# Tuning a minibinder against prostaglandin E synthase 3 like

The target was prostaglandin E synthase 3 like, a protein from jawed vertebrates (Gnathostomata), possibly represented here by a single domain. Its binding site lay across several β-strands and their adjoining loops, where aromatic side chains mixed with charged and polar ones.

Target sequence: MARQHARTLWYDRPKYVFMEFCVEDSTDVHVLIEDHRIVFSCKNADGVELYNEIEFYAKVNSKDSQDKRSGRSITCFVRKWKEKVAWPRLTKEDIKAFELVPSAF

Starting minibinder, 65 residues: MKTREEIIKMFARFPYILPFEDWLEKNNGGSMQEFDKWVKENPEEMKKLRDESMERAVEEELAKQ

This is the structural model for those sequences.
């Protein structure tokens, strides 16, 4: 079933991977961060369900990760399991399909 | 290669990322809710933290190249 994805921005830092789900006026927001994936769902302003399931490039520390609604988006601070290991991409595989806006790095 | 200006522009899109990282280190942990409260109570300190964290992060990214 093709589900609509939220636009996702990400950025690689030495200790964290930062993510932003770009959805304005969202309702029913659910964020689940697990050691190997993140699952995001919400309804946008038009009541359309948005859903993202992203398998991370590498293991994260889900218990030391946080998310909050900030401004007109949802921001996630995902703690890396291994610090200072650069991620060449957000996802384990290139074809695990989100409309990602890759980090400029 | 990314220029200094391009790196600054990218980080400017995420105004809380860099200061929150630095705040977490100085504070030895904490929640985003605690940081939000601290920002409201310490606007001049937040301004300094934002500038310092940007400078540090930009230098880190330039050094990767």
């Amino acid at each position: 079933m093709a589900r609509q994805h939220a636009r996702t921005l990400w950025y690689d830092r030495p200790k964290y991977v930062f993510m932003e789900f770009c959805v304005e006026d969202s309702t029913d927001v659910h964020v689940l961060i697990e050691d190997h994936r993140i699952v995001f769902s919400c309804k946008n302003a038009d009541g359309v369900e948005l859903y993202n399931e992203i398998e991370f490039y590498a293991k994260v520390n889900s218990k030391d990760s946080q998310d909050k609604r900030s401004g007109r988006s949802i921001t996630c601070f995902v703690r890396k399991w291994k610090e200072k290991v650069a991620w060449p991409r957000l996802t384990k595989e290139d074809i695990k399909a989100f409309e990602l806006v890759p980090s400029a790095f | 290669m990314k220029t200094r200006e391009e790196i600054i522009k990218m980080f400017a899109r995420f105004p809380y990322i860099l200061p929150f990282e630095d705040w977490l280190e100085k504070n030895n942990g904490g929640s985003m809710q605690e940081f939000d409260k601290w920002v409201k109570e310490n606007p001049e300190e937040m301004k300094k933290l934002r500038d310092e964290s940007m400078e540090r992060a930009v230098e880190e990214e330039l050094a990767k190249q």

The binder began as four helices. Helix 1 lay against target Y11, helix 2 covered target Y16, F18 and F77, helix 3 met target Q66 through K68, and helix 4 reached target Y11 and R13. Each round mutated the incumbent, the best design up to that point. Every structure and effect described here was computed rather than measured.

## Round 1: E60K

The E60K mutation seemed to hurt predicted binding severely. In helix 4, binder E60 had formed a salt bridge with target R13, whereas lysine found no lasting partner. The binder shifted, and its M10 and F11 came away from target Y11. Reversing a charge that had complemented the arginine probably removed an anchor. The starting design remained the incumbent.

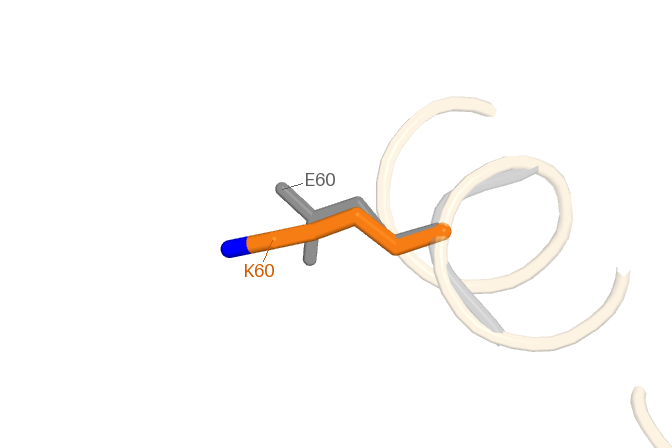
E60K is shown with the old binder laid onto the new pose, the old side chain gray and the new one orange; target residues, blue in other close-ups, are too distant to appear. Here and below, any dashes link polar atoms that lie close in one sampled model; the text follows the consensus of the predictions, so the two can differ.

## Round 2: S31N

For binding to the target, S31N was predicted to be detrimental. Serine and asparagine alike only grazed target Q66 from a binder loop. Elsewhere, binder F14 gained contact with target Y11, and binder I17 with target F77. These contacts did not explain the decline, and serine was retained.

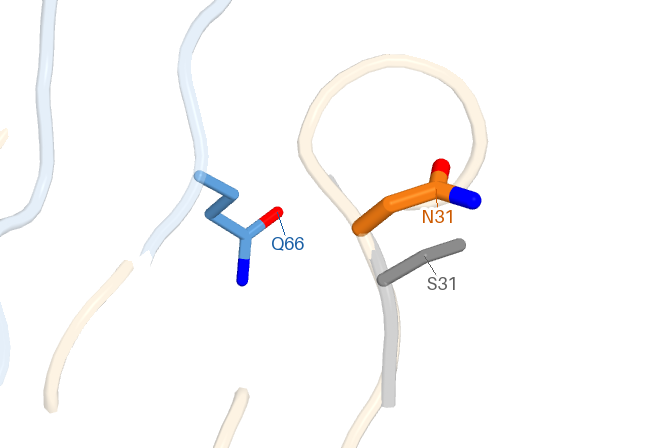
S31N is shown beside target Q66.

## Round 3: M10E and D36L

If M10E and D36L were made together, binding would probably be badly compromised, according to the prediction. Binder M10 had rested against target Y11, and binder D36 had paired with the charge of target K68. The mutant could not be placed reliably and was discarded. Adding charge at a nonpolar contact and removing a salt bridge were both plausible causes.

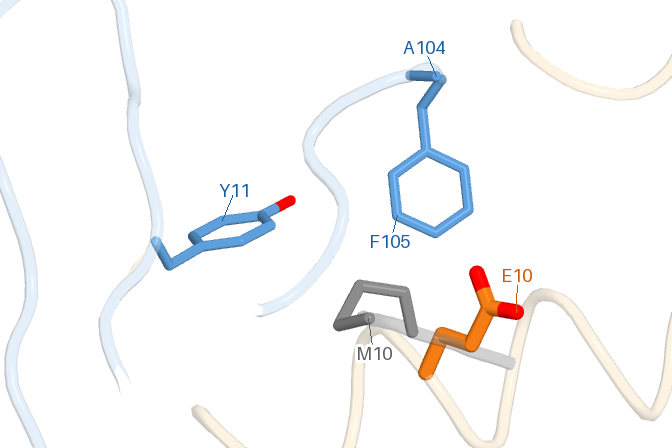
M10E is shown with target Y11, A104 and F105.

## Round 4: I17N

Variant I17N gave a gain in predicted affinity. Isoleucine in helix 2 had simply leaned on target F18. Asparagine preserved that contact and added hydrogen bonds to target Y11 and E20, suggesting that an amide suited the polar groups bordering this aromatic surface. Binder K64 also gained a salt bridge to target D12, although binder E61 lost its hydrogen bond to target Y11. The variant became the incumbent.

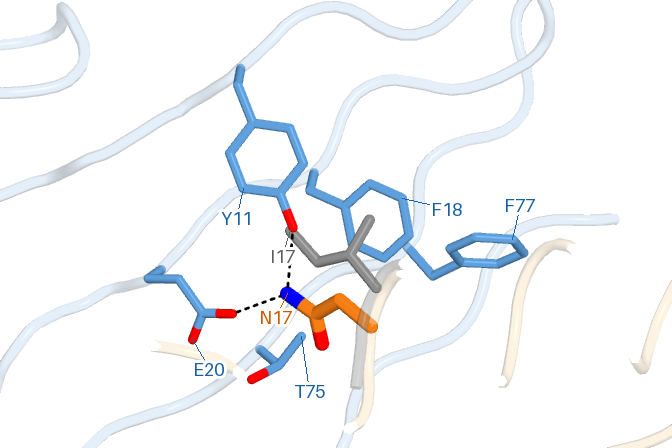
I17N is shown among target Y11, F18, E20, T75 and F77.

## Round 5: E21M and A57F

The E21M and A57F pair seemed to hurt modelled binding. Methionine in helix 2 kept the glutamate's contacts with target R13, Y16, F18 and F77 and added target Y11, but could not form the salt bridge to that arginine. In helix 4, the new phenylalanine reached target Y11 and F105. The pose shifted, and binder F11 lost its hold on target Y11 and R13. Either the missing charge or the added bulk may have outweighed the new packing, and neither mutation was kept.

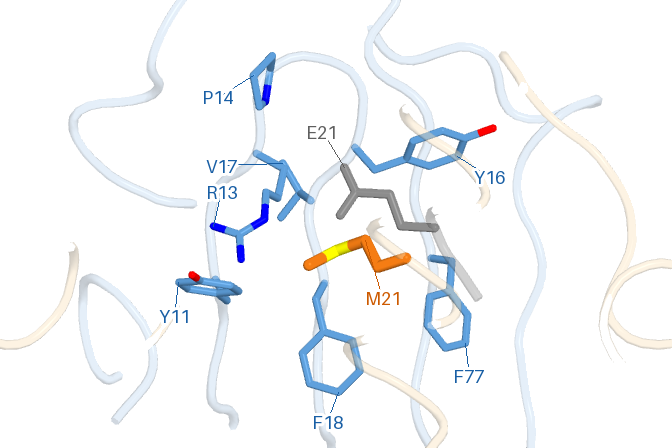
E21M is shown with target residues including Y11, R13, Y16, F18 and F77.

## Round 6: Y16F

For predicted binding, Y16F was essentially neutral. Neither tyrosine nor phenylalanine at this helix 2 position touched the target consistently, so the hydroxyl apparently contributed little. The incumbent was unchanged.

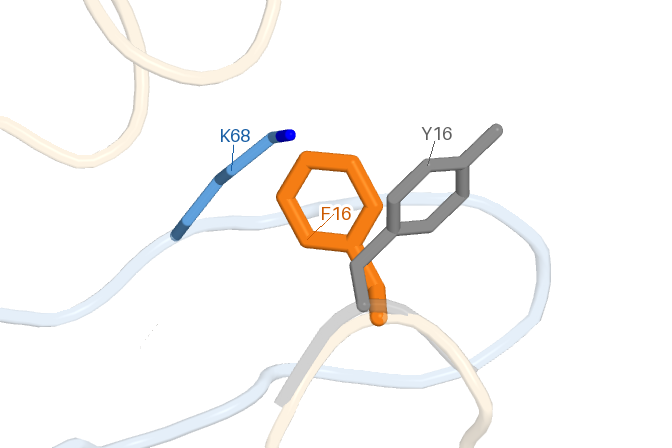
Binder mutation Y16F is shown with target K68.

## Round 7: F14M

If F14M were made, binding would be expected to stay about the same. The phenylalanine, in the loop after helix 1, had lain against target L9 and E20, while methionine met target E20 and T75. Binder R13 also gained a salt bridge to target E20. A flexible hydrophobic side chain appeared to be an adequate substitute, but it was not carried forward.

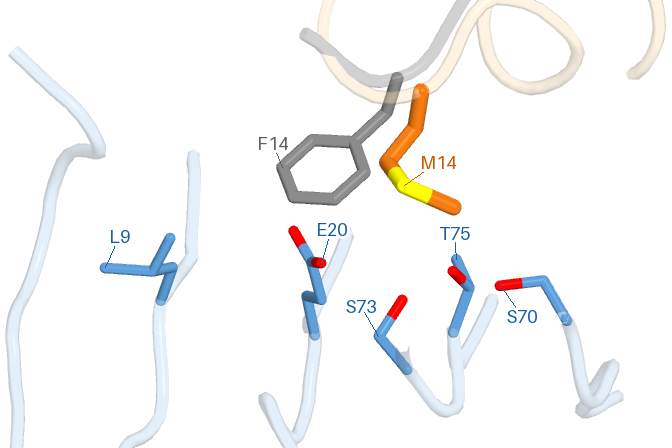
F14M is shown with target residues including L9, E20 and T75.

## Round 8: E60D

Variant E60D left predicted affinity near parity. Although shorter by a methylene group, aspartate maintained the salt bridge with target R13 and nestled against it. Together with E60K, this suggested that negative charge mattered more here than length. The incumbent kept glutamate.

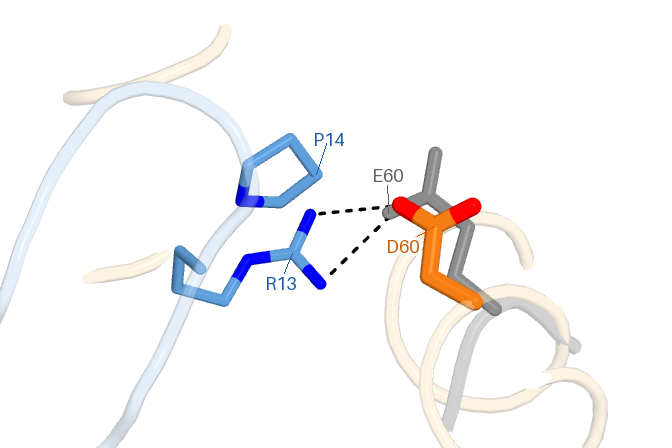
E60D is shown beside target R13 and P14.

## Round 9: F20Y and R56M

Together, F20Y and R56M seemed to hurt computed binding greatly. Tyrosine in helix 2 still touched target F77 and added a hydrogen bond to target Q66. Methionine in helix 4 removed a positive charge near target R13 and made no persistent contact. Both changes looked harmless locally, and the loss of the salt bridge from binder K64 to target D12 did not clearly account for so large a drop. The pair was rejected.

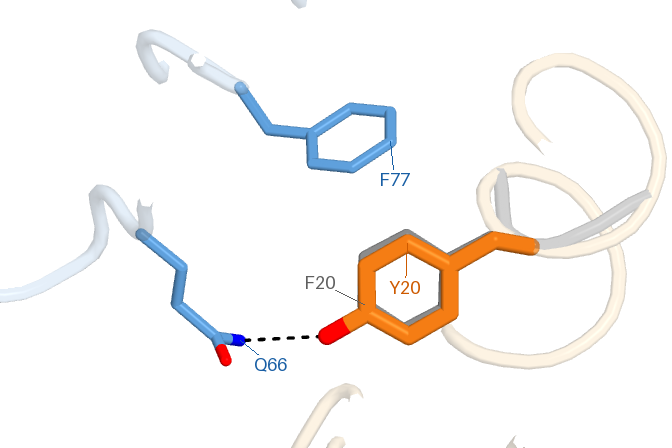
F20Y is shown with target Q66 and F77.

## Round 10: M10S

For binding to the target, M10S was computed to be roughly neutral. In the incumbent, this helix 1 methionine rested on target F105, whereas the smaller serine merely brushed target A104. The methionine contact therefore appeared dispensable, though removing it offered no advantage and the incumbent stood.

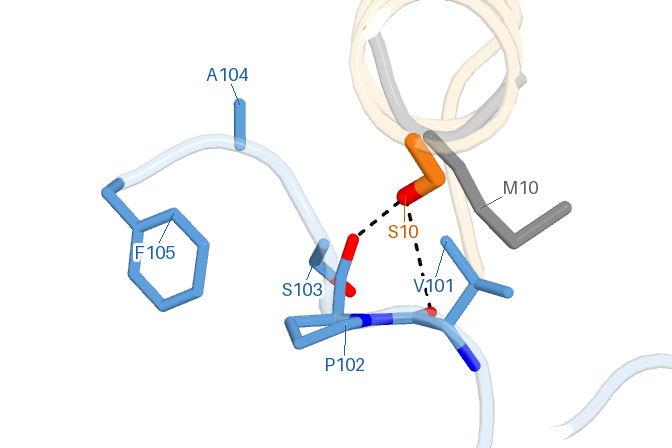
M10S is shown beside the target segment from V101 to F105.

## Round 11: E21Y and L24I

If E21Y and L24I were made, predicted binding would be severely compromised. Binder E21 had formed a salt bridge with target R13, and both helix 2 residues had touched target Y16 and F77. No dependable pose emerged for the mutant, which was dropped. A bulky neutral ring, a β-branched replacement for leucine, or both may have spoiled the fit of this helix.

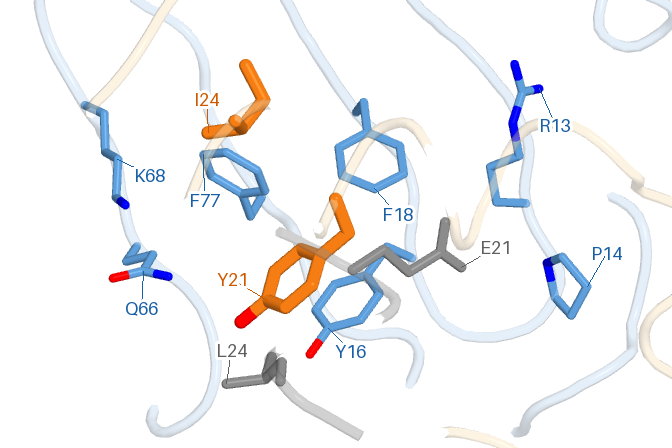
E21Y and L24I are shown with target residues including R13, Y16, F18 and F77.

## Round 12: F14Y and E21N

The variant carrying F14Y and E21N showed a large loss of predicted affinity. Its placement was too uncertain to assign new contacts. Tyrosine added a hydroxyl to a ring that had adjoined target L9 and E20, while asparagine removed the charge facing target R13. The result was consistent with a need for binder E21, but could not separate the mutations. Neither was kept.

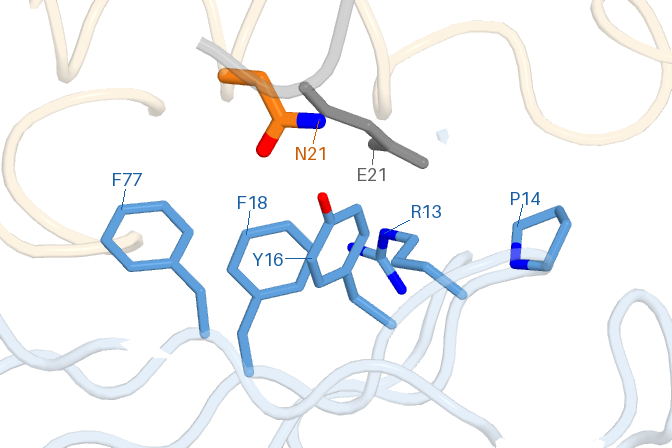
E21N is shown with target R13, P14, Y16, F18 and F77.

## Round 13: N17V

The N17V mutation seemed to hurt predicted binding. Valine maintained contact with target F18 but could not reproduce the hydrogen bonds to target Y11 and E20. Like the original isoleucine, it offered only a branched hydrocarbon, supporting the inference that polarity was useful here. Asparagine stayed.

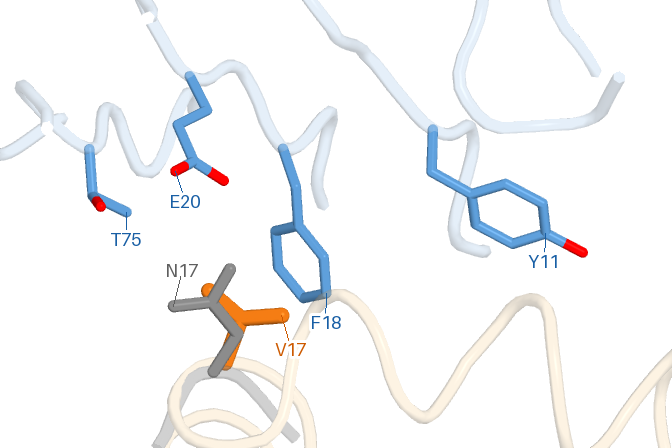
N17V is shown with target Y11, F18, E20 and T75.

## Round 14: E59K

For modelled binding, E59K was beneficial. Neither side chain at this helix 4 position made a lasting contact with the target. Elsewhere, target F18 gained contact with binder F14 and lost it with binder E21. The contacts offered no direct explanation, although the charge reversal might have acted within the binder. The new incumbent carried I17N and E59K.

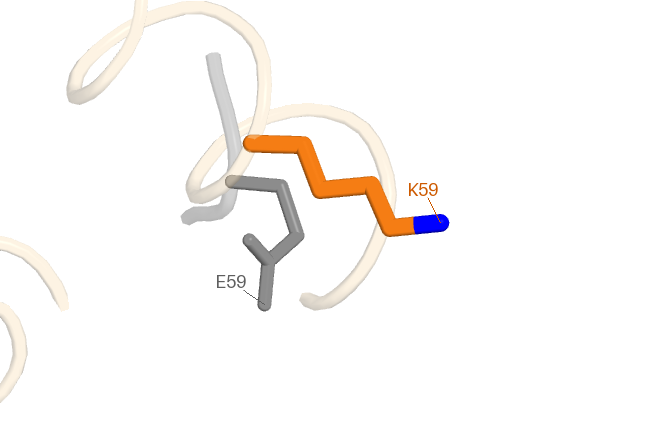
E59K is shown with no target residue near enough to be drawn.

## Round 15: L18H and S31G

If L18H and S31G were made, binding would be expected to suffer greatly. Binder L18 in helix 2 had lain along target R13, while binder S31 had only skimmed target Q66. The mutant had no trustworthy pose and was set aside. Histidine may have been a poor neighbor for arginine, or glycine may have loosened the loop.

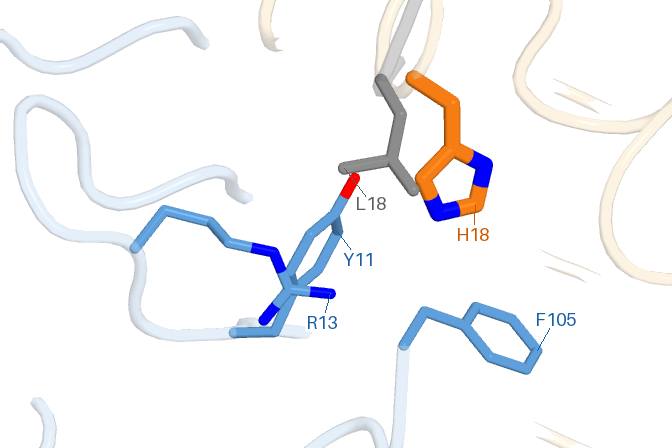
L18H is shown with target Y11, R13 and F105.

## Round 16: F11V and Y16F

The variant combining F11V and Y16F gained predicted affinity. Valine in helix 1 kept contact with target Y11 but no longer reached target R13, and binder F16 now met target K68. Binder F14 extended to target W10, while binder N17 exchanged its hydrogen bond to target Y11 for one to the backbone of target C76.

The smaller valine may have let neighboring residues settle differently. However, Y16F alone had been neutral only in an earlier incumbent, and F11V was never tested alone, so the credit belonged to the pair. Both entered the incumbent.

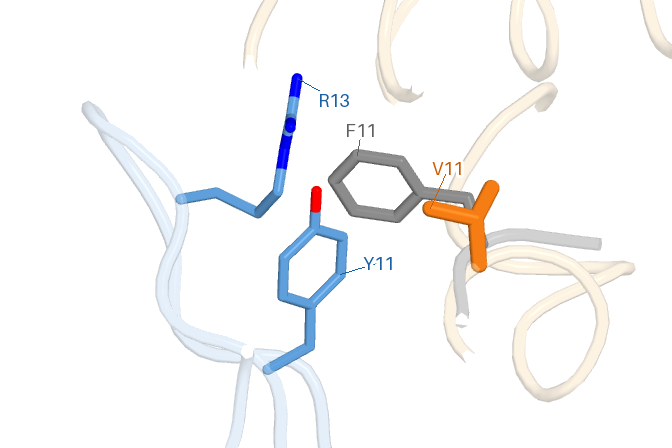
F11V is shown beside target Y11 and R13.

## Round 17: K2R and F14Y

The K2R and F14Y mutations seemed to hurt predicted binding sharply. Near the binder's N terminus, lysine had rested on target F105, which arginine scarcely reached. Binder F14 had touched target L9, W10, Y11, F18 and E20. Of these, tyrosine kept only Y11, and it hydrogen-bonded to target S103. The bond from binder N17 to target C76 also disappeared. The hydroxyl may have drawn the ring out of its seat, though K2R could have contributed. The incumbent stood.

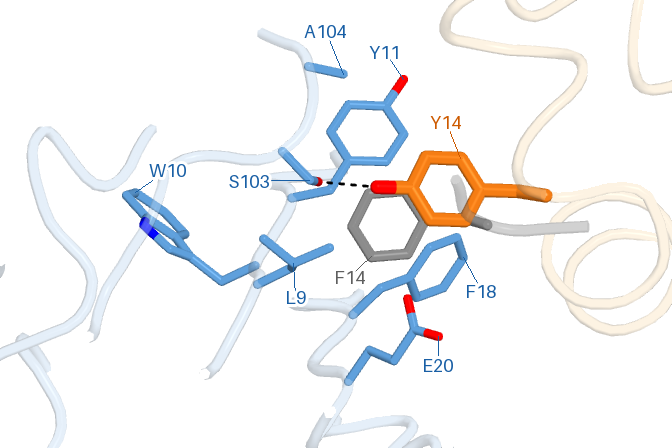
F14Y is shown with target residues including L9, W10, Y11, F18, E20 and S103.

## Round 18: F14E and K64L

For binding to the target, F14E with K64L was predicted to be strongly detrimental. Glutamate gave up the phenylalanine's packing and brought negative charge close to target E20, and binder N17 again lost its bond to target C76. Binder position 64, in helix 4, had no stable target contact before or after. F14E was thus the likelier cause, though it was not isolated. The pair was rejected.

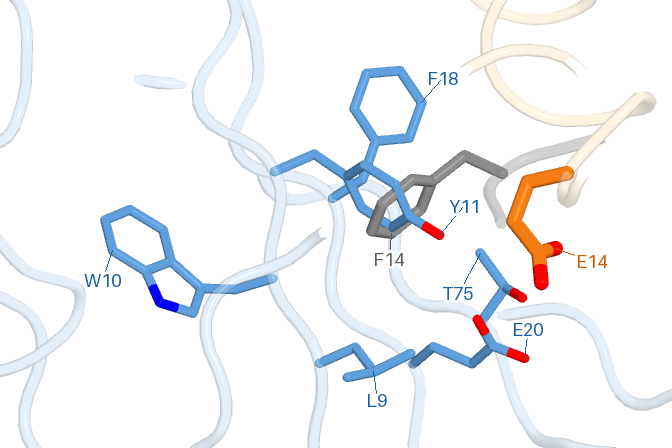
F14E is shown among target L9, W10, Y11, F18, E20 and T75.

## Round 19: N17V

If N17V were made in this newer incumbent, predicted binding would again be compromised. Valine still touched target F18 and F77 but lacked the hydrogen bond to the backbone of target C76. Binder V11 also withdrew from target Y11, and binder F14 from target W10 and E20. The amide apparently helped position its neighbors and was retained.

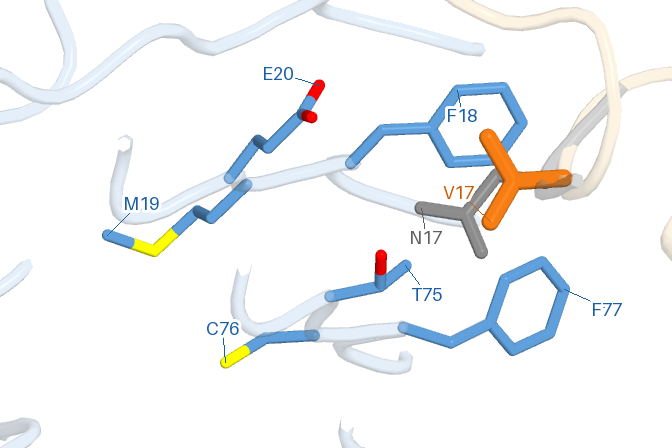
N17V is shown with target residues including F18, E20, C76 and F77.

## The final design

The best design was the incumbent from round 16, carrying F11V, Y16F, I17N and E59K. Its predicted binding was far better than that of the starting design, and its interface was modelled with confidence.

Final sequence: MKTREEIIKMVARFPFNLPFEDWLEKNNGGSMQEFDKWVKENPEEMKKLRDESMERAVKEELAKQ

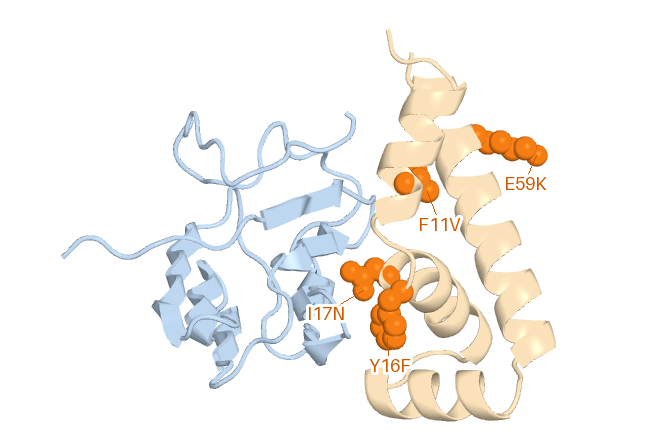
The final complex is shown with the target pale blue, the binder pale orange and the side chains that differ from the start as orange spheres.

## What this target wanted from a binder

At the center of the site, the predictions favored a hydrophobic side chain at binder position 14, against target L9, W10, Y11 and F18. Phenylalanine served, and methionine was comparable when tested, whereas every pair containing tyrosine or glutamate there fared far worse. At binder position 17, they favored a small hydrogen-bonding amide over isoleucine or valine.

Around target R13, the predictions favored acidic partners. Binder position 60 accepted glutamate or aspartate but not lysine. Every replacement of binder E21 accompanied a decline, though always alongside another mutation. The modelled interface also kept binder F20 and L24 against target F77, binder M32 along target Q66 through K68, and binder D36 paired with target K68, none of them tested singly.

Toward the edges, the predictions favored binder V11 and F16 together, lysine over glutamate at position 59 and serine over asparagine at position 31, while position 10 tolerated a smaller residue. The changes they most suggested avoiding were polar or charged groups at binder position 14, a branched hydrocarbon at position 17, and loss of the negative charges facing target R13.